Side-chain edits in a minibinder for an iron-sulfur cluster assembly accessory protein

A tyrosine, on a strand whose backbone is open to hydrogen bonding, marks the binding site on the target, an iron-sulfur cluster assembly accessory protein from a Gammaproteobacteria bacterium. All structures and binding changes described here were computed predictions, and none was measured.

Target sequence: MLTITADAAAFIRQSAEQGNAQGLSLRVAAQRKESGEIEYAIGFDEATDDDIEFKTADVKVIVSPVYADLLQNCVMDYAEITPGERRIIFMNPNDPAYVPPTNVSGDVPQK

Starting 79-residue binder: NRPRRFLFLNIRSGGYDIDIRFDEDGDVSRIEFYDENNNEEYVFDSLDDFEEDILREEDEDLEELLEFLLDYLDFIRRQ

Predicted structure:
Amino acid sequence: MLTITADAAAFIRQSAEQGNAQGLSLRVAAQRKESGEIEYAIGFDEATDDDIEFKTADVKVIVSPVYADLLQNCVMDYAEITPGERRIIFMNPNDPAYVPPTNVSGDVPQK
Amino acid sequence: NRPRRFLFLNIRSGGYDIDIRFDEDGDVSRIEFYDENNNEEYVFDSLDDFEEDILREEDEDLEELLEFLLDYLDFIRRQ
Repeated sequence: MLTITADAAAFIRQSAEQGNAQGLSLRVAAQRKESGEIEYAIGFDEATDDDIEFKTADVKVIVSPVYADLLQNCVMDYAEITPGERRIIFMNPNDPAYVPPTNVSGDVPQK
Repeated sequence: NRPRRFLFLNIRSGGYDIDIRFDEDGDVSRIEFYDENNNEEYVFDSLDDFEEDILREEDEDLEELLEFLLDYLDFIRRQ
């Protein structure tokens, strides 16, 4: 299940207002490249009968079943990649480019 | 009245960030391409200009990104 942080939700709601898309849902798509990395697409759209619909952080989200598997446990955030510049990012355990926080406490190499 | 559908499209792949804007008819009107690896940004006024520039680079990663963009645009336009 894809989740959206409060910062990302605020950006999405602001974008919807600026683009006159307040009545639309956020469509999220993901596709695996031949390299194994994942590419993401987001935008505003009307739901169809085939879409998976859910709400997270007070944002209505739609995902085609075609893309849903790659978005499991993914978190969409809006964060500063460089000082003074925020961008949408995807923290996705299904993406080989994603490096999670320290994940092996039994091995402490800094000794 | 404005069209009922507004689609902003953001695509992220391999250190690239593409922000796409659409006009009232649903056609691409602006693309902002950001290369995080080199901290460079380019702006295109149409999808055709973007495609031409990407293909000129002869970079397999960029061509794969373009293919994803075109496949996704085709998907949303069929709905």

The binder's first strand initially paired with target Tyr40 and Ile42, while its second helix lay over target Ala29 and Ala41. Each mutant carried edits to the current lead, the best binder up to that point.

Compared with the starting design, the mutant carrying arginine 2 to asparagine, serine 13 to tyrosine and glutamate 64 to histidine showed a loss of predicted affinity. Binder Ser13 had hydrogen-bonded to target Glu39, and binder Glu64 had touched target Lys33. The mutant could not be placed reliably, so the cause remained unclear.

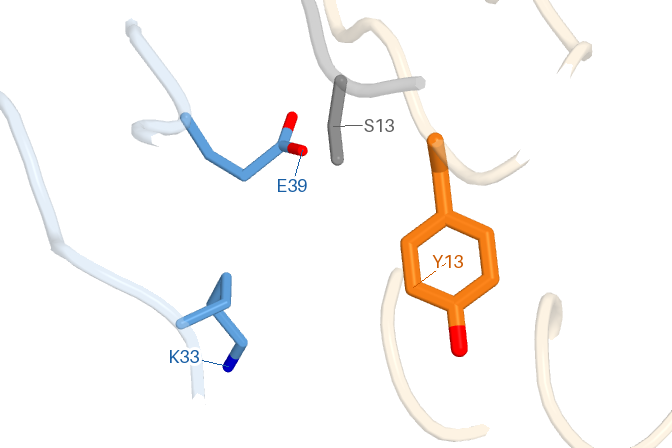
Serine 13 to tyrosine near target Lys33 and Glu39, with the old side chain in gray, the new in orange and target residues in blue. Each close-up shows one of several predicted models, with close polar atoms joined by dashes; some don't hold up in repeat predictions, and the text doesn't count them.

With phenylalanine 8 to isoleucine, asparagine 10 to isoleucine and tyrosine 72 to phenylalanine, the starting design was outperformed in predicted binding. Position 8 moved from target Gly43 and Phe44 to Ser15. Position 10 kept its backbone bond to target Ile42 and additionally reached Phe11 and Ile88, a greasy patch plausibly better suited to isoleucine than to an amide. Position 72 traded target Tyr67 for Ile42. All three edits were carried forward, their shares of the gain unresolved.

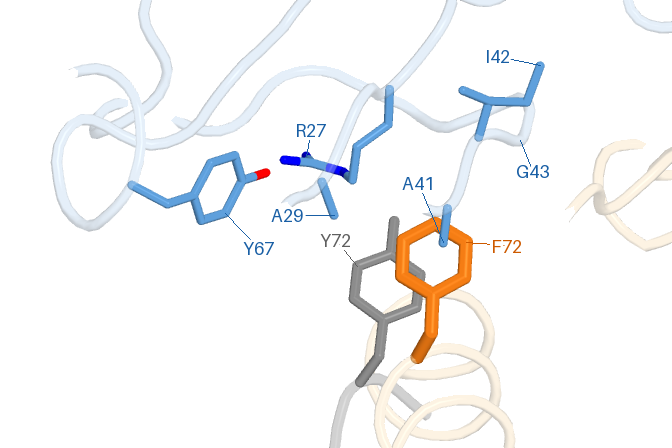
Tyrosine 72 to phenylalanine among target Ala29, Ala41, Ile42 and Tyr67.

On changing isoleucine 11 to valine, predicted binding improved. Both side chains rested on target Ala41, but binder Arg12 now reached target Ile89 and binder Phe72 reached target Gly43. The shorter residue may have let its neighbors settle closer, and it was retained.

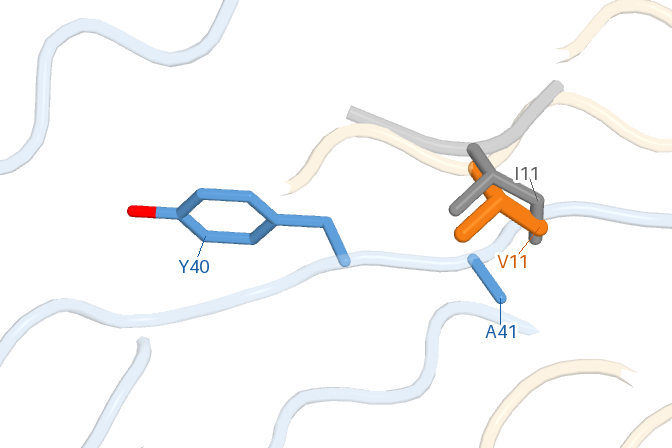
Isoleucine 11 to valine beside target Tyr40 and Ala41.

The predicted effect of glutamate 41 to leucine was a decrease in binding. Neither residue, on the binder's fourth strand, touched the target steadily. The contacts just gained by binder Arg12 and Phe72 disappeared, suggesting an indirect effect.

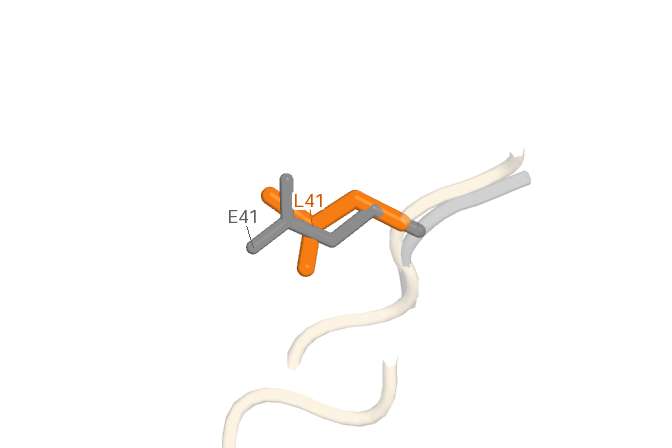
Glutamate 41 to leucine, with no target residue near enough to be drawn.

Against the current lead, arginine 12 to methionine with tyrosine 34 to phenylalanine was predicted to bind more weakly. Methionine packed against target Tyr40, Ile89, Phe90 and Lys111, but arginine's hydrogen bonds to the Tyr40 and Ile88 backbones were gone. Binder position 34 also left target Arg87. The added packing possibly could not repay the broken strand pairing.

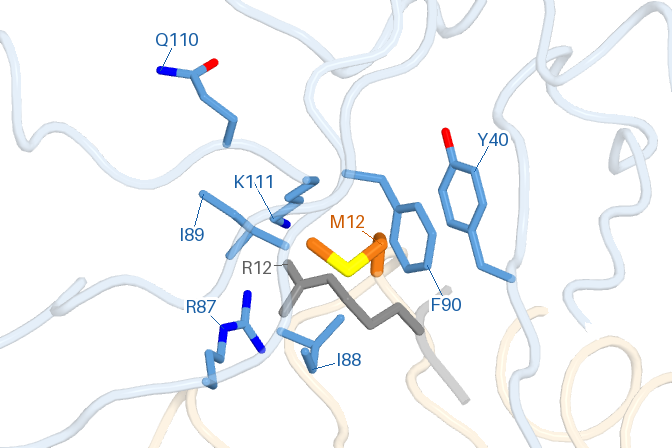
Arginine 12 to methionine among target Tyr40, Ile88, Ile89 and Phe90.

The mutant carrying glutamate 36 to asparagine, phenylalanine 72 to glutamine and phenylalanine 75 to methionine showed lower predicted affinity. The binder's Phe72 ring had covered target Arg27, Ala29, Ala41, Ile42 and Gly43, whereas glutamine reached only Ala41, probably a poor cover for this flat, largely nonpolar surface. Position 75 lost target Arg27, and position 36 exchanged a salt bridge to target Lys111 for a hydrogen bond to Arg87.

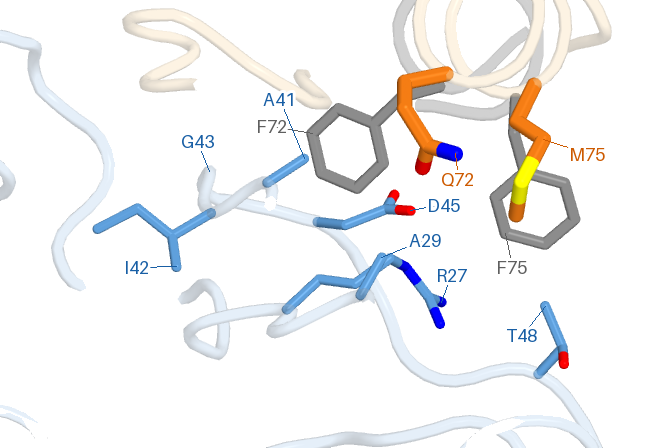
Phenylalanine 72 to glutamine and phenylalanine 75 to methionine near target Arg27, Ala29 and Ala41.

Once leucine 9 to isoleucine and glutamate 64 to aspartate were introduced, the current lead was surpassed in predicted binding. Position 9 only grazed the target in either form. Binder Glu64 had touched target Lys33 but also approached Glu39, and the shorter aspartate withdrew from both, perhaps easing repulsion. Both edits were kept.

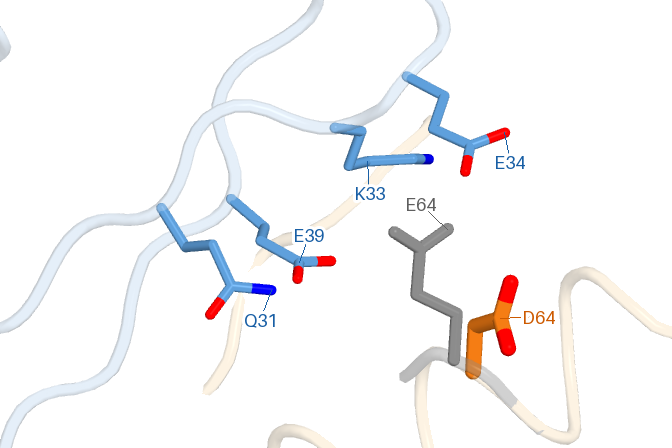
Glutamate 64 to aspartate near target Lys33 and Glu39.

With leucine 7 to glycine and arginine 12 to isoleucine, modelled binding improved. Binder Arg12 had placed a positive charge near target Arg87. Isoleucine removed it and packed on target Tyr40, Ile88 and Phe90 while, unlike methionine, preserving the backbone bond to Tyr40. Its branched side chain favors strand geometry, which may explain that difference. Position 7 largely released target Gly19. The pair entered the lead together.

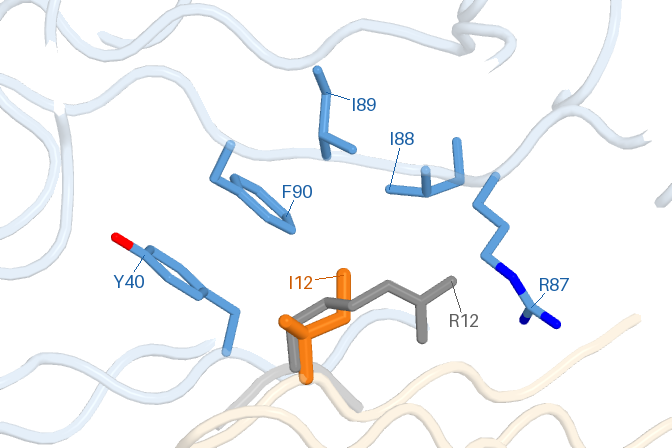
Arginine 12 to isoleucine among target Tyr40, Arg87, Ile88 and Phe90.

The computed change in binding for phenylalanine 6 to glycine with phenylalanine 75 to tyrosine was negligible. Loop position 6 only brushed the target before and after, and either ring at 75 lay against target Arg27. The lead was left unchanged.

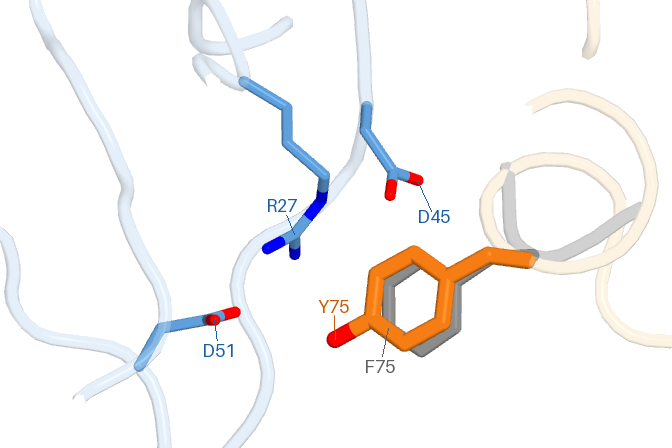
Phenylalanine 75 to tyrosine near target Arg27 and Asp45.

Relative to the current lead, the combination of phenylalanine 6 to tryptophan, glutamate 24 to aspartate and phenylalanine 68 to arginine was predicted to be far weaker. Binder Phe68 had spanned target Gln31, Glu39, Tyr40 and Ala41, while arginine held only Glu39, through a salt bridge. Binder Trp6 met target Phe44 and position 24 stayed clear. The binder shifted, pulling its Val11 off target Ala41, which suggested that the lost ring had helped seat the helix.

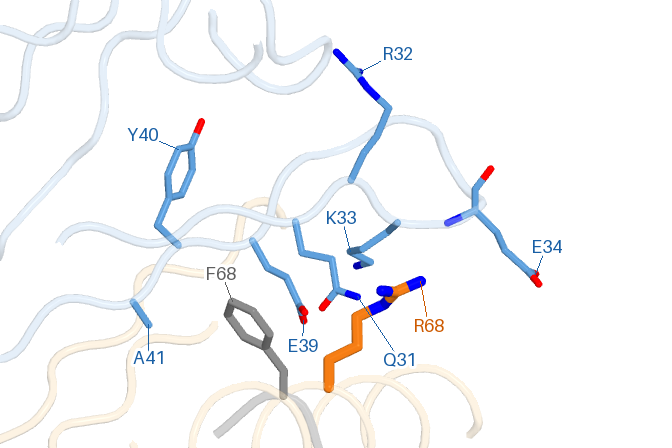
Phenylalanine 68 to arginine near target Gln31, Glu39, Tyr40 and Ala41.

The mutant with isoleucine 10 to phenylalanine, isoleucine 12 to tyrosine and arginine 78 to asparagine lost predicted affinity. Both backbone bonds survived, but position 10 gave up target Ile88 while position 12 added Ile42. The rings may have been too bulky side by side. Binder Arg78's salt bridge to target Asp45 also vanished, offering another explanation.

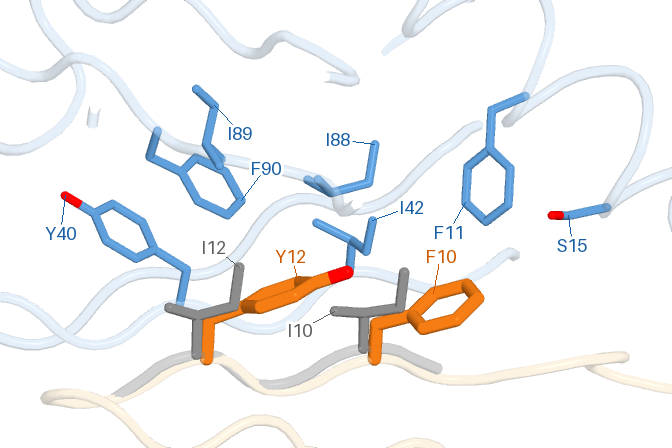
Isoleucine 10 to phenylalanine and isoleucine 12 to tyrosine near target Phe11, Tyr40, Ile42 and Ile88.

After valine 11 to isoleucine, phenylalanine 72 to isoleucine and isoleucine 76 to leucine, the current lead remained by far the better predicted binder. Like glutamine earlier, isoleucine at 72 reached only target Ala41, hinting that ring shape mattered beyond hydrophobicity. Position 76 loosened from target Asp45, and position 11 stayed on Ala41 but undid an earlier favorable edit.

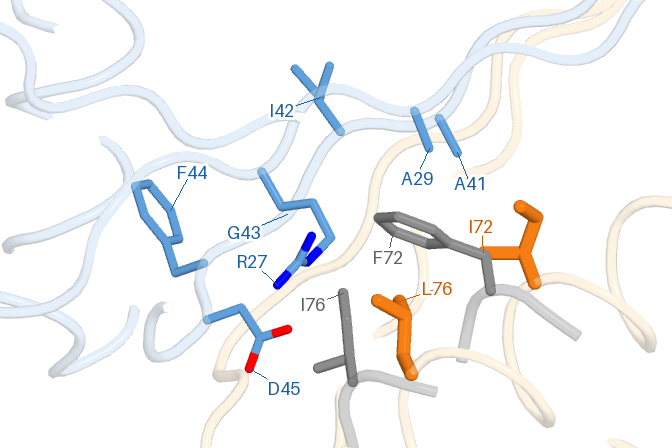
Phenylalanine 72 to isoleucine and isoleucine 76 to leucine near target Arg27, Ala41, Gly43 and Asp45.

On combining phenylalanine 6 to glycine, phenylalanine 75 to tyrosine and arginine 77 to phenylalanine, predicted binding improved. The first two edits had been neutral on the same lead, pointing to position 77, at least in their company. Neither residue there touched the target steadily, so contacts did not explain the gain. This mutant became the current lead.

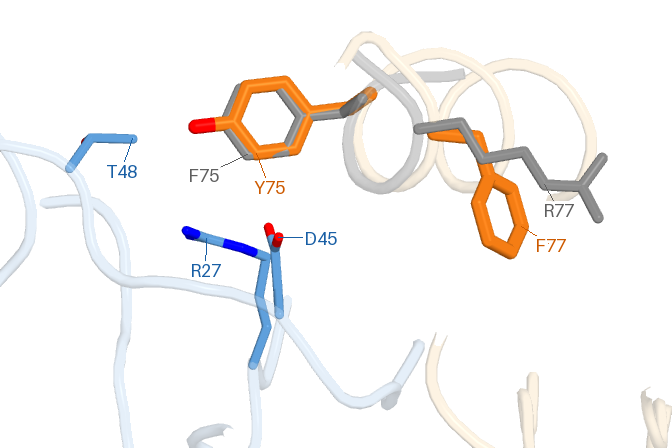
Phenylalanine 75 to tyrosine and arginine 77 to phenylalanine, with target Arg27, Asp45 and Thr48.

For isoleucine 10 to tyrosine with tyrosine 75 to isoleucine, the predicted change was a decrease in binding. Position 10 kept target Ile42 and Ile88 but lost Phe11, so neither ring tried there had reproduced isoleucine's fit. Isoleucine at 75 only skimmed target Arg27, whose flat guanidinium group probably suited an aromatic partner better.

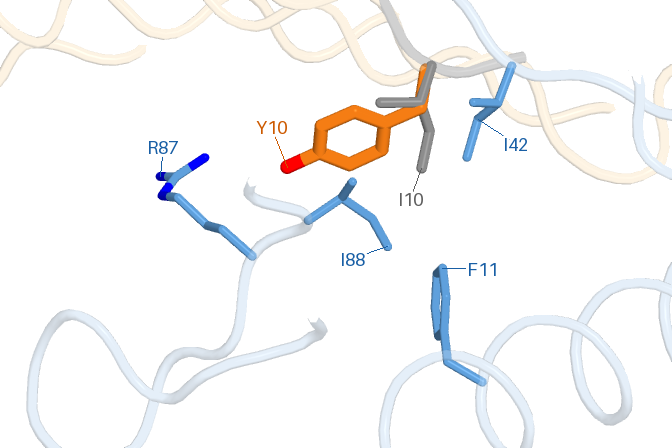
Isoleucine 10 to tyrosine near target Phe11, Ile42 and Ile88.

The mutant combining aspartate 17 to valine, aspartate 25 to tyrosine and glutamate 41 to leucine was weaker than the current lead in the predictions. Valine could not maintain binder Asp17's salt bridge to target Arg87, and position 25 stayed off the interface. Leucine at 41 removed a charge near target Glu85, but had already been unfavorable alone.

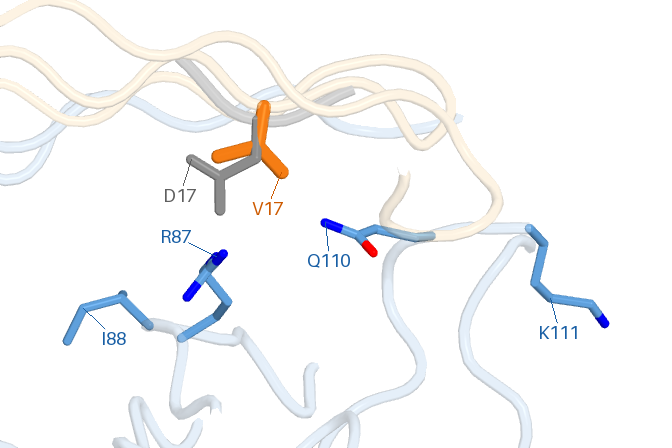
Aspartate 17 to valine near target Arg87 and Ile88.

The binder carrying glycine 14 to serine and glutamate 41 to leucine showed a large loss of predicted affinity. Serine gained a hydrogen bond to target Glu37, which glycine had only grazed, and leucine made no steady contact. The contacts left the loss unexplained, although the binder's loop may have needed glycine's backbone freedom.

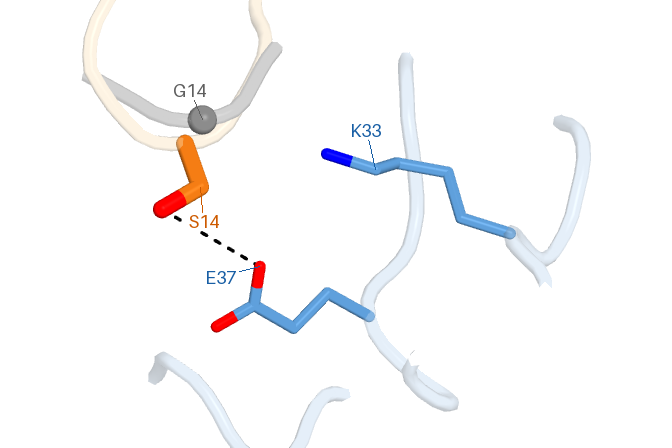
Glycine 14 to serine near target Lys33 and Glu37.

With phenylalanine 33 to leucine and glutamate 41 to leucine, the current lead stayed ahead in predicted binding. Neither leucine engaged the target, and binder Ile12 lost target Ile88, possibly through a change in the binder's own sheet.

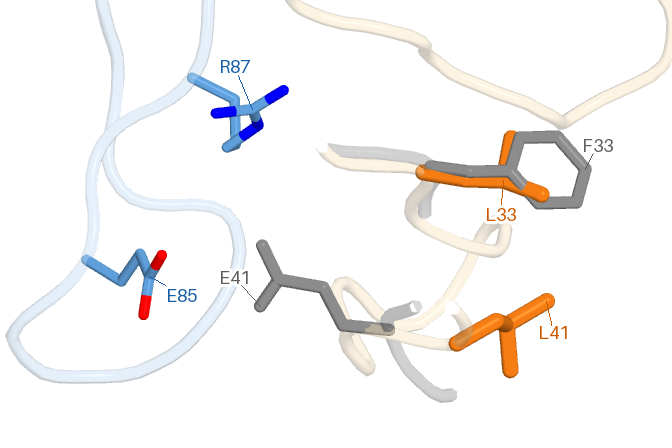
Phenylalanine 33 to leucine and glutamate 41 to leucine, with target Glu85 and Arg87.

The best design overall was the mutant that introduced Gly6, Tyr75 and Phe77. Its modelled interface was confident, and its predicted binding far exceeded that of the start.

Final sequence: NRPRRGGIIIVISGGYDIDIRFDEDGDVSRIEFYDENNNEEYVFDSLDDFEEDILREEDEDLEDLLEFLLDFLDYIFRQ

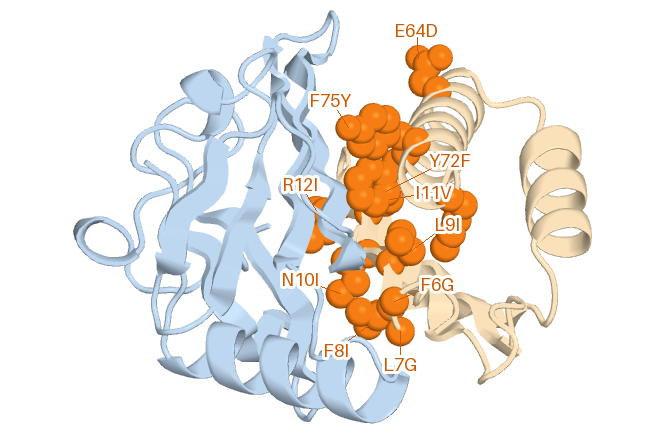
The final complex, with the target pale blue, the binder pale orange and side chains that differ from the start as orange spheres.

Taken together, the predictions favored a binder strand paired with the backbone of target Tyr40 and Ile42, bearing compact, branched side chains: isoleucine at 8 and 10 toward target Phe11, valine at 11 over Ala41, and isoleucine at 12 against Tyr40, Ile88 and Phe90. On the helix they favored phenylalanine at 68 and 72 across the target face around Ala41, and an aromatic ring at 75 against Arg27. At the rim, binder Ser13 met target Glu39 and binder Asp17 met target Arg87. The predictions disfavored leucine at binder position 41 and, on evidence from combined edits only, rings at 10 and 12, methionine at 12, serine at 14, and loss of the rings at 68, 72 or 75.